Engineer: Which surface does this minibinder cover on its target, the bacterial HicB family antitoxin of a type II toxin-antitoxin system?

The target is: MSTYRCKVLIEWDATDNVWVTTVPALDGLSTFGDTRDEAIAQTREAIAGYLEALAKEGLPAPARDATVELLELEVATA

The 77-residue starting binder is: SRLANMKKRVQDMIKKGLASDEPFTEKLKADLNEAYDQVEAAQTERQVKYAIAKFFQDSKDSDPNARRVHILLVQAQ

A model of the two together, with the target as the first chain:
Amino acid sequence: MSTYRCKVLIEWDATDNVWVTTVPALDGLSTFGDTRDEAIAQTREAIAGYLEALAKEGLPAPARDATVELLELEVATA
Amino acid sequence: SRLANMKKRVQDMIKKGLASDEPFTEKLKADLNEAYDQVEAAQTERQVKYAIAKFFQDSKDSDPNARRVHILLVQAQ
């Protein structure tokens, strides 16, 4: 048994009132859900389906995960 | 602009799919047309990604070509 691990960004979208996910390593693959748990579940399904489809089409999967960080900056303002 | 280029790449890929002689179901064609319109209306990169995600969620179980088309749209963005 093997597992695939990758970074997932999850954000609230106030325009559409959904949780939106993005998977940087998979070309920015995105899904959404009405709840955080739903969005995460949809993301698991989307990742699995995307990797399966790449394999069926003979296309390469990424060799490594994306290098991504969230930074907190303090900036002087007037 | 980055947004305009992203929209063009995705919309060009949608048009290529709709113009092909692939045996797409009418539902897949309808979902592609809706995605085109949503991308056209998008004002942010996140909204473009949402349109592609919605396309996939709407079409994934209704046409054997939907998953392949989704890969192409994600790679185009």

Analyst: The site spans a helix, neighboring strands and their loops, mixing acidic side chains with hydrophobic patches. Every structure and binding outcome here is computed, not measured.

Engineer: If the binder carried K49T and Q57G, both in helix 3, would binding get stronger?

Analyst: No, predicted binding stays about the same. The mutations remove a positive charge and a polar side chain, but neither the start nor this candidate docks reliably, so there are no contacts to compare. The start remains the working design.

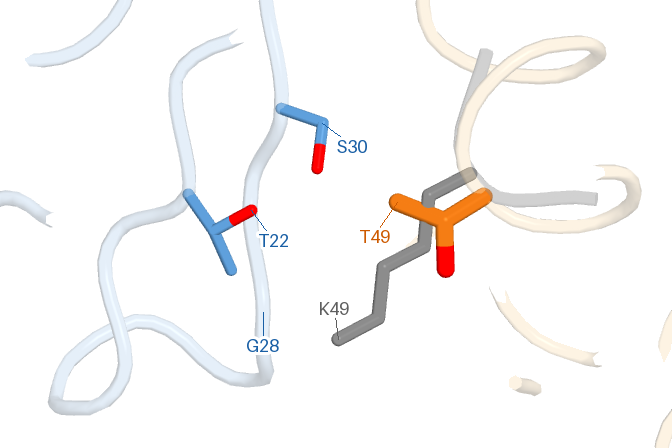
K49T near target Thr22, Gly28 and Ser30, with the old side chain gray, the new one orange and target residues blue. Each close-up shows one of several predicted models, with close polar atoms joined by dashes; the text follows the consensus of the predictions, so the two can differ.

Engineer: True or false: Y50H would outperform the working design.

Analyst: False, they are predicted to tie. A smaller, more polar ring in helix 3 leaves the binder's placement uncertain, and tyrosine stays.

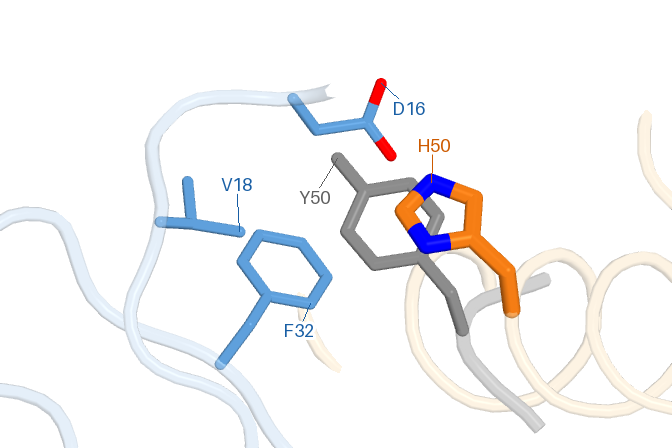
Y50H near target Asp16, Val18 and Phe32.

Engineer: Compare Y50W with the working design: which binds more tightly?

Analyst: Neither; they look equivalent in the predictions. A larger ring does not settle the placement either, so it is dropped.

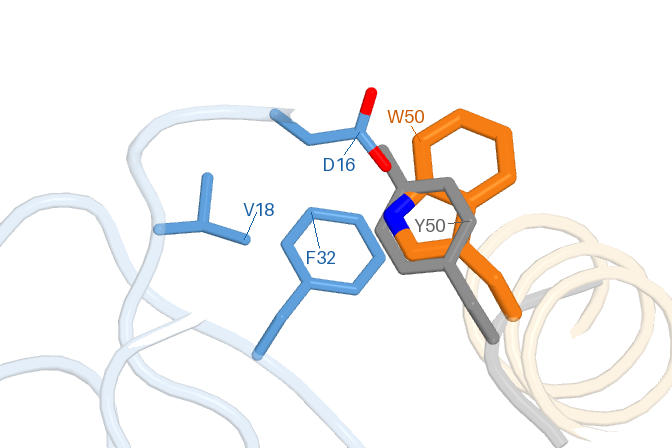
Y50W near target Asp16, Val18 and Phe32.

Engineer: Would Q47G with K54M mature affinity?

Analyst: No, expected affinity stays flat. Helix 3 loses an amide and trades a charge for a hydrophobic side chain, still without a dependable binding mode. Neither mutation is kept.

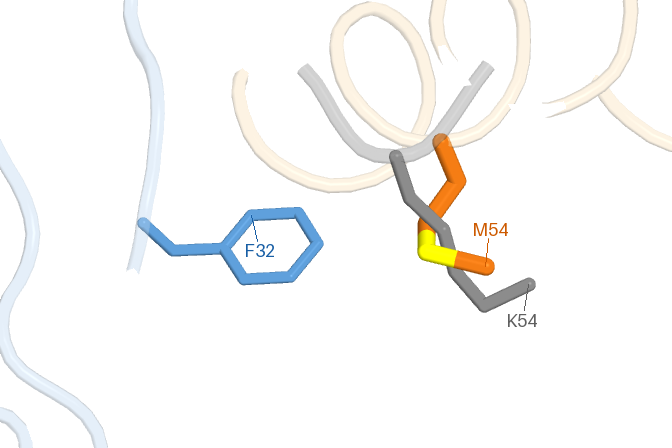
K54M near target Phe32.

Engineer: What happens to affinity with H70F and V74F in helix 4?

Analyst: Predicted affinity falls, and the pair is dropped. Both mutations add hydrophobic bulk, but without a trustworthy complex the cause is unclear.

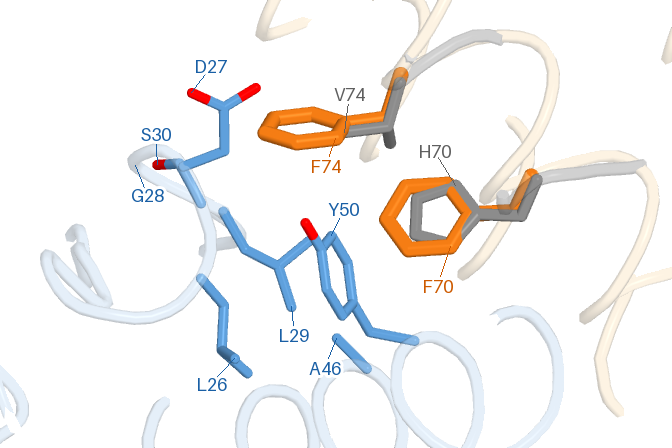
H70F and V74F near target Asp27, Leu29, Ala46 and Tyr50, with the old binder overlaid on the new pose.

Engineer: If the binder carried R67K, would binding strengthen?

Analyst: Yes, it is predicted to get far stronger. The binder now takes a definite position, with Lys67 in helix 4 lying against target Gly49 and forming a salt bridge with target Glu52. Arginine is also positive, so lysine's smaller end group may simply fit this spot better. This becomes the working design.

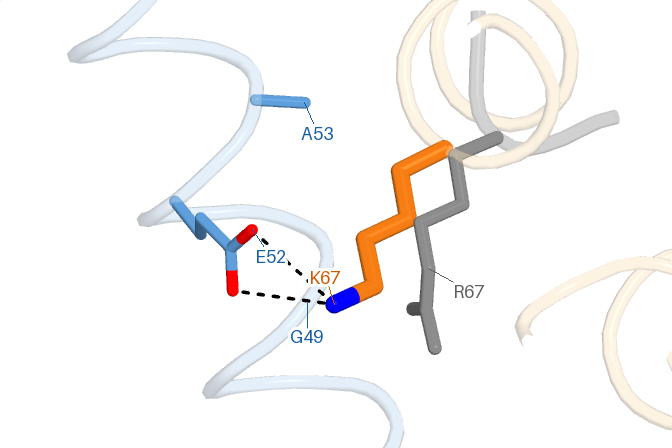
R67K near target Gly49, Glu52 and Ala53.

Engineer: True or false: adding Q57R and R68T would outperform it.

Analyst: True, by a large predicted margin. In helix 3, Gln57 hydrogen-bonds to target Gln42. The longer Arg57 keeps that bond, adds bonds to target Thr31 and the Phe32 backbone, and rests against Phe32 and Gln42. In helix 4, Thr68 still touches target Glu57, with a hydrogen bond replacing Arg68's salt bridge.

Elsewhere, binder Gln47 gains a hydrogen bond to target Asp16, while binder Ala53 and Phe56 meet target Thr31 and Gly49, respectively. Arg57's network is a plausible contributor, but the mutations arrive together, and both are carried forward.

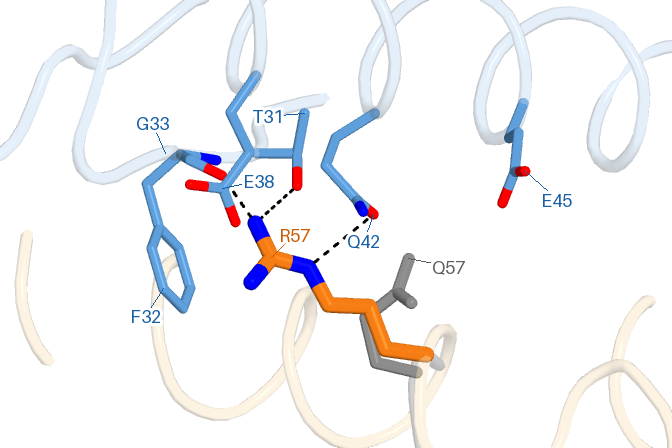
Q57R near target Thr31, Phe32 and Gln42.

Engineer: Which binds more tightly, a candidate with K67L and V74G or the working design?

Analyst: The working design, by far, in the predictions. The candidate no longer docks reliably. Leucine cannot make Lys67's salt bridge to target Glu52, and glycine lacks the side chain that Val74 sets against target Asp27, Leu29 and Tyr50. Either loss could be responsible, and both mutations are dropped.

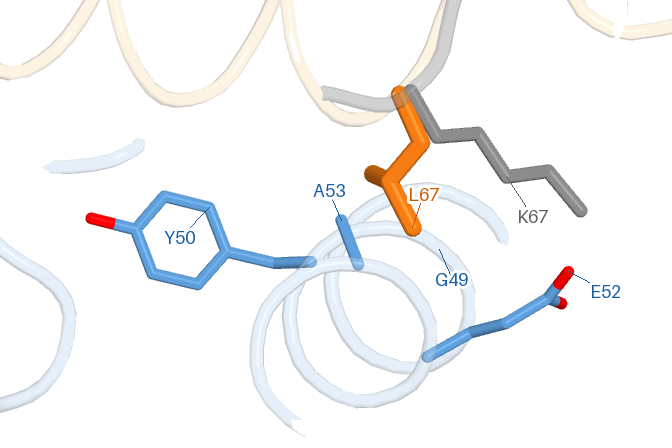
K67L near target Gly49, Glu52 and Ala53, with the candidate overlaid on the earlier pose.

Engineer: Would Q47L count as affinity-maturing?

Analyst: No, it sharply erodes predicted affinity. Leucine cannot form Gln47's hydrogen bond and only grazes target Asp16, while binder Phe56 loses contact with target Gly49. That acidic loop residue seems to need a polar partner, so Gln47 stays.

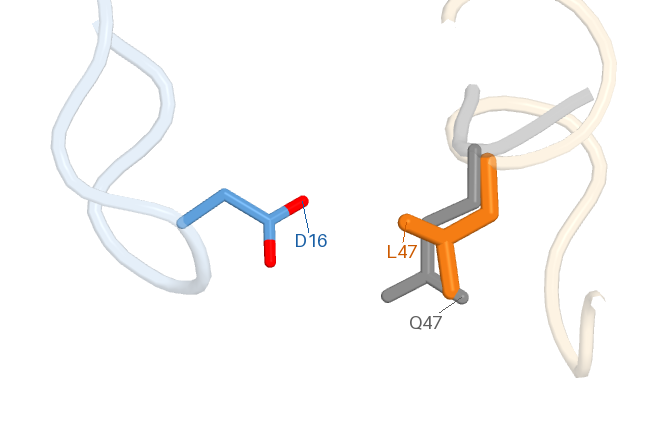
Q47L near target Asp16.

Engineer: What happens to affinity when I71M is introduced?

Analyst: Computed affinity rises. Both side chains reach from helix 4 to target Tyr50, Ala53 and Leu54, so flexible, unbranched methionine may fit the same hydrophobic patch more comfortably. Binder Arg46 gains packing against target Asp13, and binder Gln75 switches its hydrogen bond from target Asp27 to Tyr50. The bonds from binder Gln47 to target Asp16 and binder Thr68 to target Glu57 disappear, so neither looks indispensable. Met71 joins the working design.

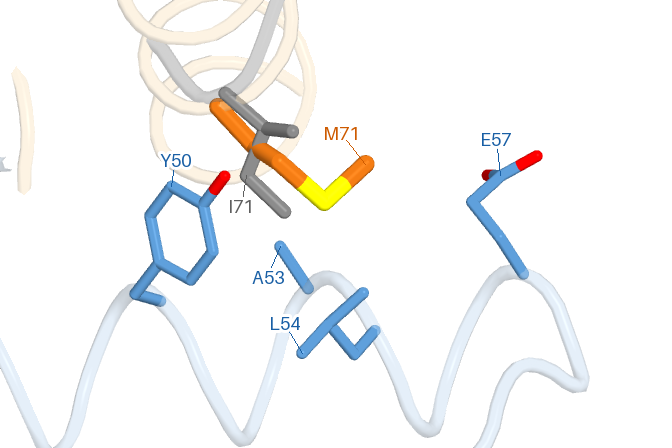
I71M near target Tyr50, Ala53 and Leu54.

Engineer: If the binder carried T68L, would it bind more strongly?

Analyst: No, modelled binding is about the same. Leucine leans on target Glu57 as threonine does, while binder Pro64 loses a backbone hydrogen bond to target Lys56. The hydroxyl appears unnecessary, but with nothing gained, Thr68 stays.

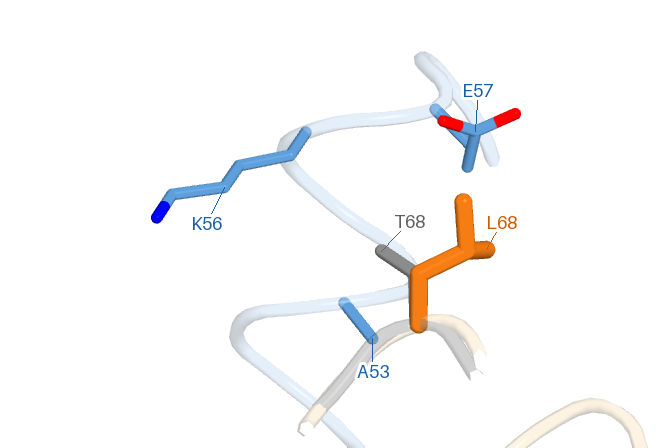
T68L near target Ala53, Lys56 and Glu57.

Engineer: True or false: A4E with H70F would beat the working design.

Analyst: False, the prediction is a tie. Position 4, in helix 1, makes no lasting target contact either way. His70 only brushes target Leu29, whereas Phe70 packs against Leu29, Ala46 and Tyr50. Binder Gln47 regains its bond to target Asp16. Target Glu45 loses packing from binder Lys60, but is also relieved of binder Asp61's nearby negative charge. Neither mutation is kept.

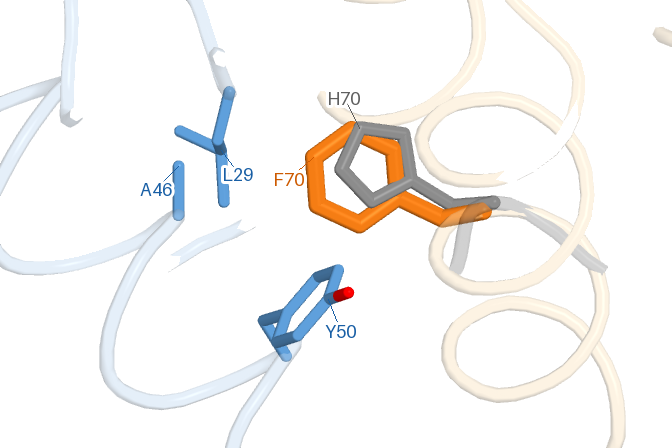
H70F near target Leu29, Ala46 and Tyr50.

Engineer: Compare H70F alone with the working design: which binds more tightly?

Analyst: Neither; their predicted binding is equivalent. Phe70 covers target Leu29 and Ala46, with the same shifts around target Asp16 and Glu45. Gains and losses may cancel, and A4E appears neutral. His70 stays.

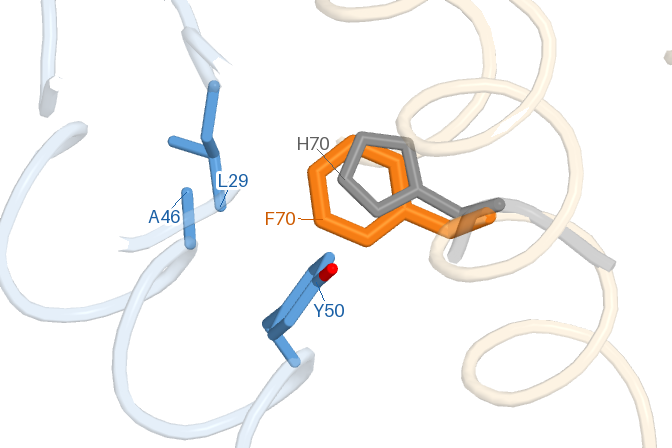
H70F alone near target Leu29, Ala46 and Tyr50.

Engineer: Would Y50A with V74Q mature affinity?

Analyst: No, expected affinity drops steeply. The binder's Tyr50 hydrogen-bonds to target Asp13 and covers Asp16, Val18, Val20 and Phe32, while alanine scarcely reaches Phe32. Gln74 keeps valine's contacts with target Leu29 and Tyr50 but loses Asp27. Binder Gln75 and Gln77 also lose their respective bonds to target Tyr50 and the Gly28 backbone. Removing the ring and placing an amide on a hydrophobic patch could both hurt. The pair is dropped.

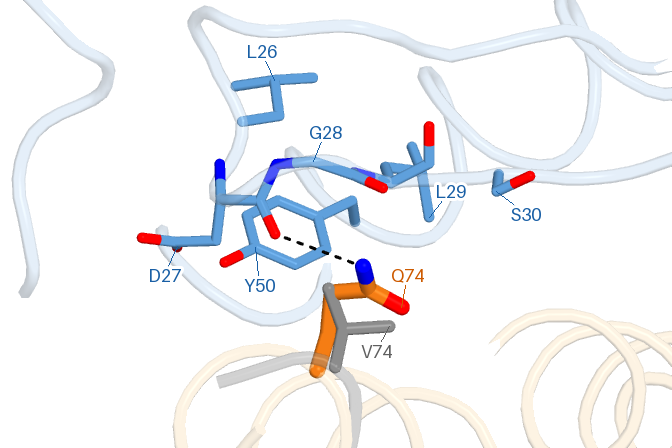
V74Q near target Asp27, Leu29 and Tyr50.

Engineer: What happens to affinity with H70I and Q75F?

Analyst: It is predicted to fall a long way. Ile70 loses even histidine's faint contact. Phe75, in helix 4, touches target Asp27 and Tyr50 but cannot make glutamine's hydrogen bond to that tyrosine. Binder Lys60's packing and Asp61's proximity to target Glu45 go too. A bond from binder Thr68 to target Glu57 and contact between binder Met71 and target Leu59 evidently do not compensate. The blame cannot be divided, and neither mutation is kept.

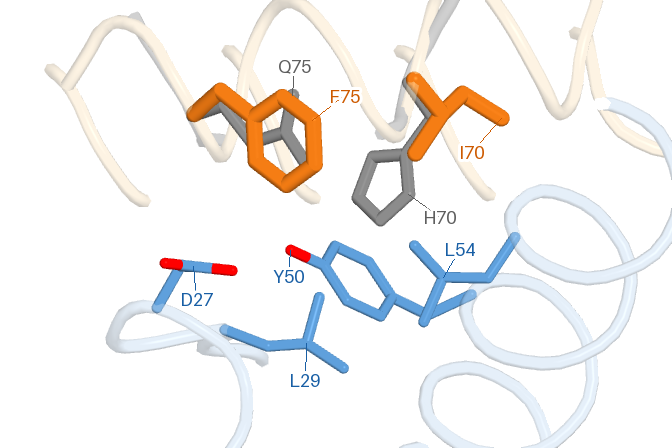
H70I and Q75F near target Asp27, Leu29, Tyr50 and Leu54.

Engineer: If the binder carried K49R, would binding get stronger?

Analyst: No, predicted binding holds about level. Arginine keeps Lys49's contact with target Ser30 but loses its hydrogen bond to the target's Gly28 backbone, suggesting that bond matters little. Lys49 stays.

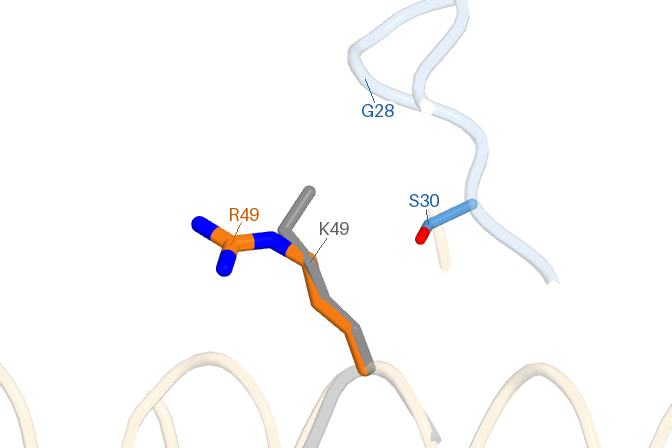
K49R near target Gly28 and Ser30.

Engineer: Which design ranks highest overall?

Analyst: The one carrying Q57R, R67K, R68T and I71M, which has a confidently modelled interface and is predicted to bind far better than the start.

Its sequence is: SRLANMKKRVQDMIKKGLASDEPFTEKLKADLNEAYDQVEAAQTERQVKYAIAKFFRDSKDSDPNAKTVHMLLVQAQ

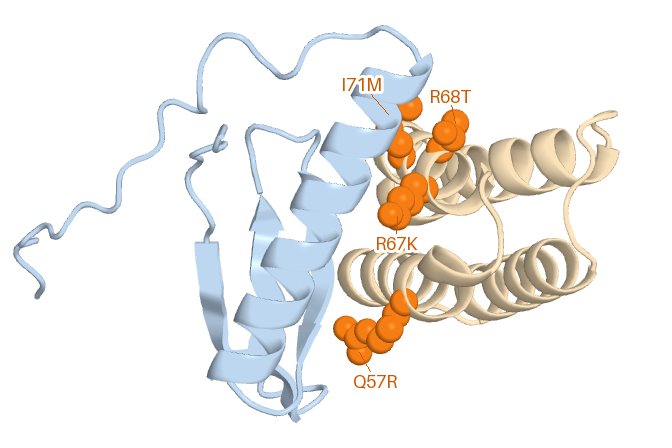
The whole final complex, with the target pale blue, the binder pale orange and side chains that differ from the start as orange spheres.

Engineer: What does this target want from a binder?

Analyst: The predictions favor two helices combining positive charges with well-fitted hydrophobic packing. On helix 4, they favor lysine at 67 beside target Glu52 and methionine at 71 against target Tyr50, Ala53 and Leu54, each supported by a single mutation. Paired mutations suggest keeping a compact hydrophobic residue at 74 and a hydrogen-bonding one at 75.

On helix 3, they favor glutamine at 47 near target Asp16 and, again from paired mutations, an aromatic ring at 50 over the target's strands and arginine at 57 reaching target Thr31, Phe32 and Gln42. Binder Arg46 forms salt bridges with target Glu11 and Asp13, and binder Lys60 with target Glu45, though neither position is varied.

The predictions argue against leucine at 47, arginine at 67, and combinations that strip packing or polar contacts from 50, 67, 74 and 75. Extra hydrophobic bulk at 68 or 70 brings no predicted gain.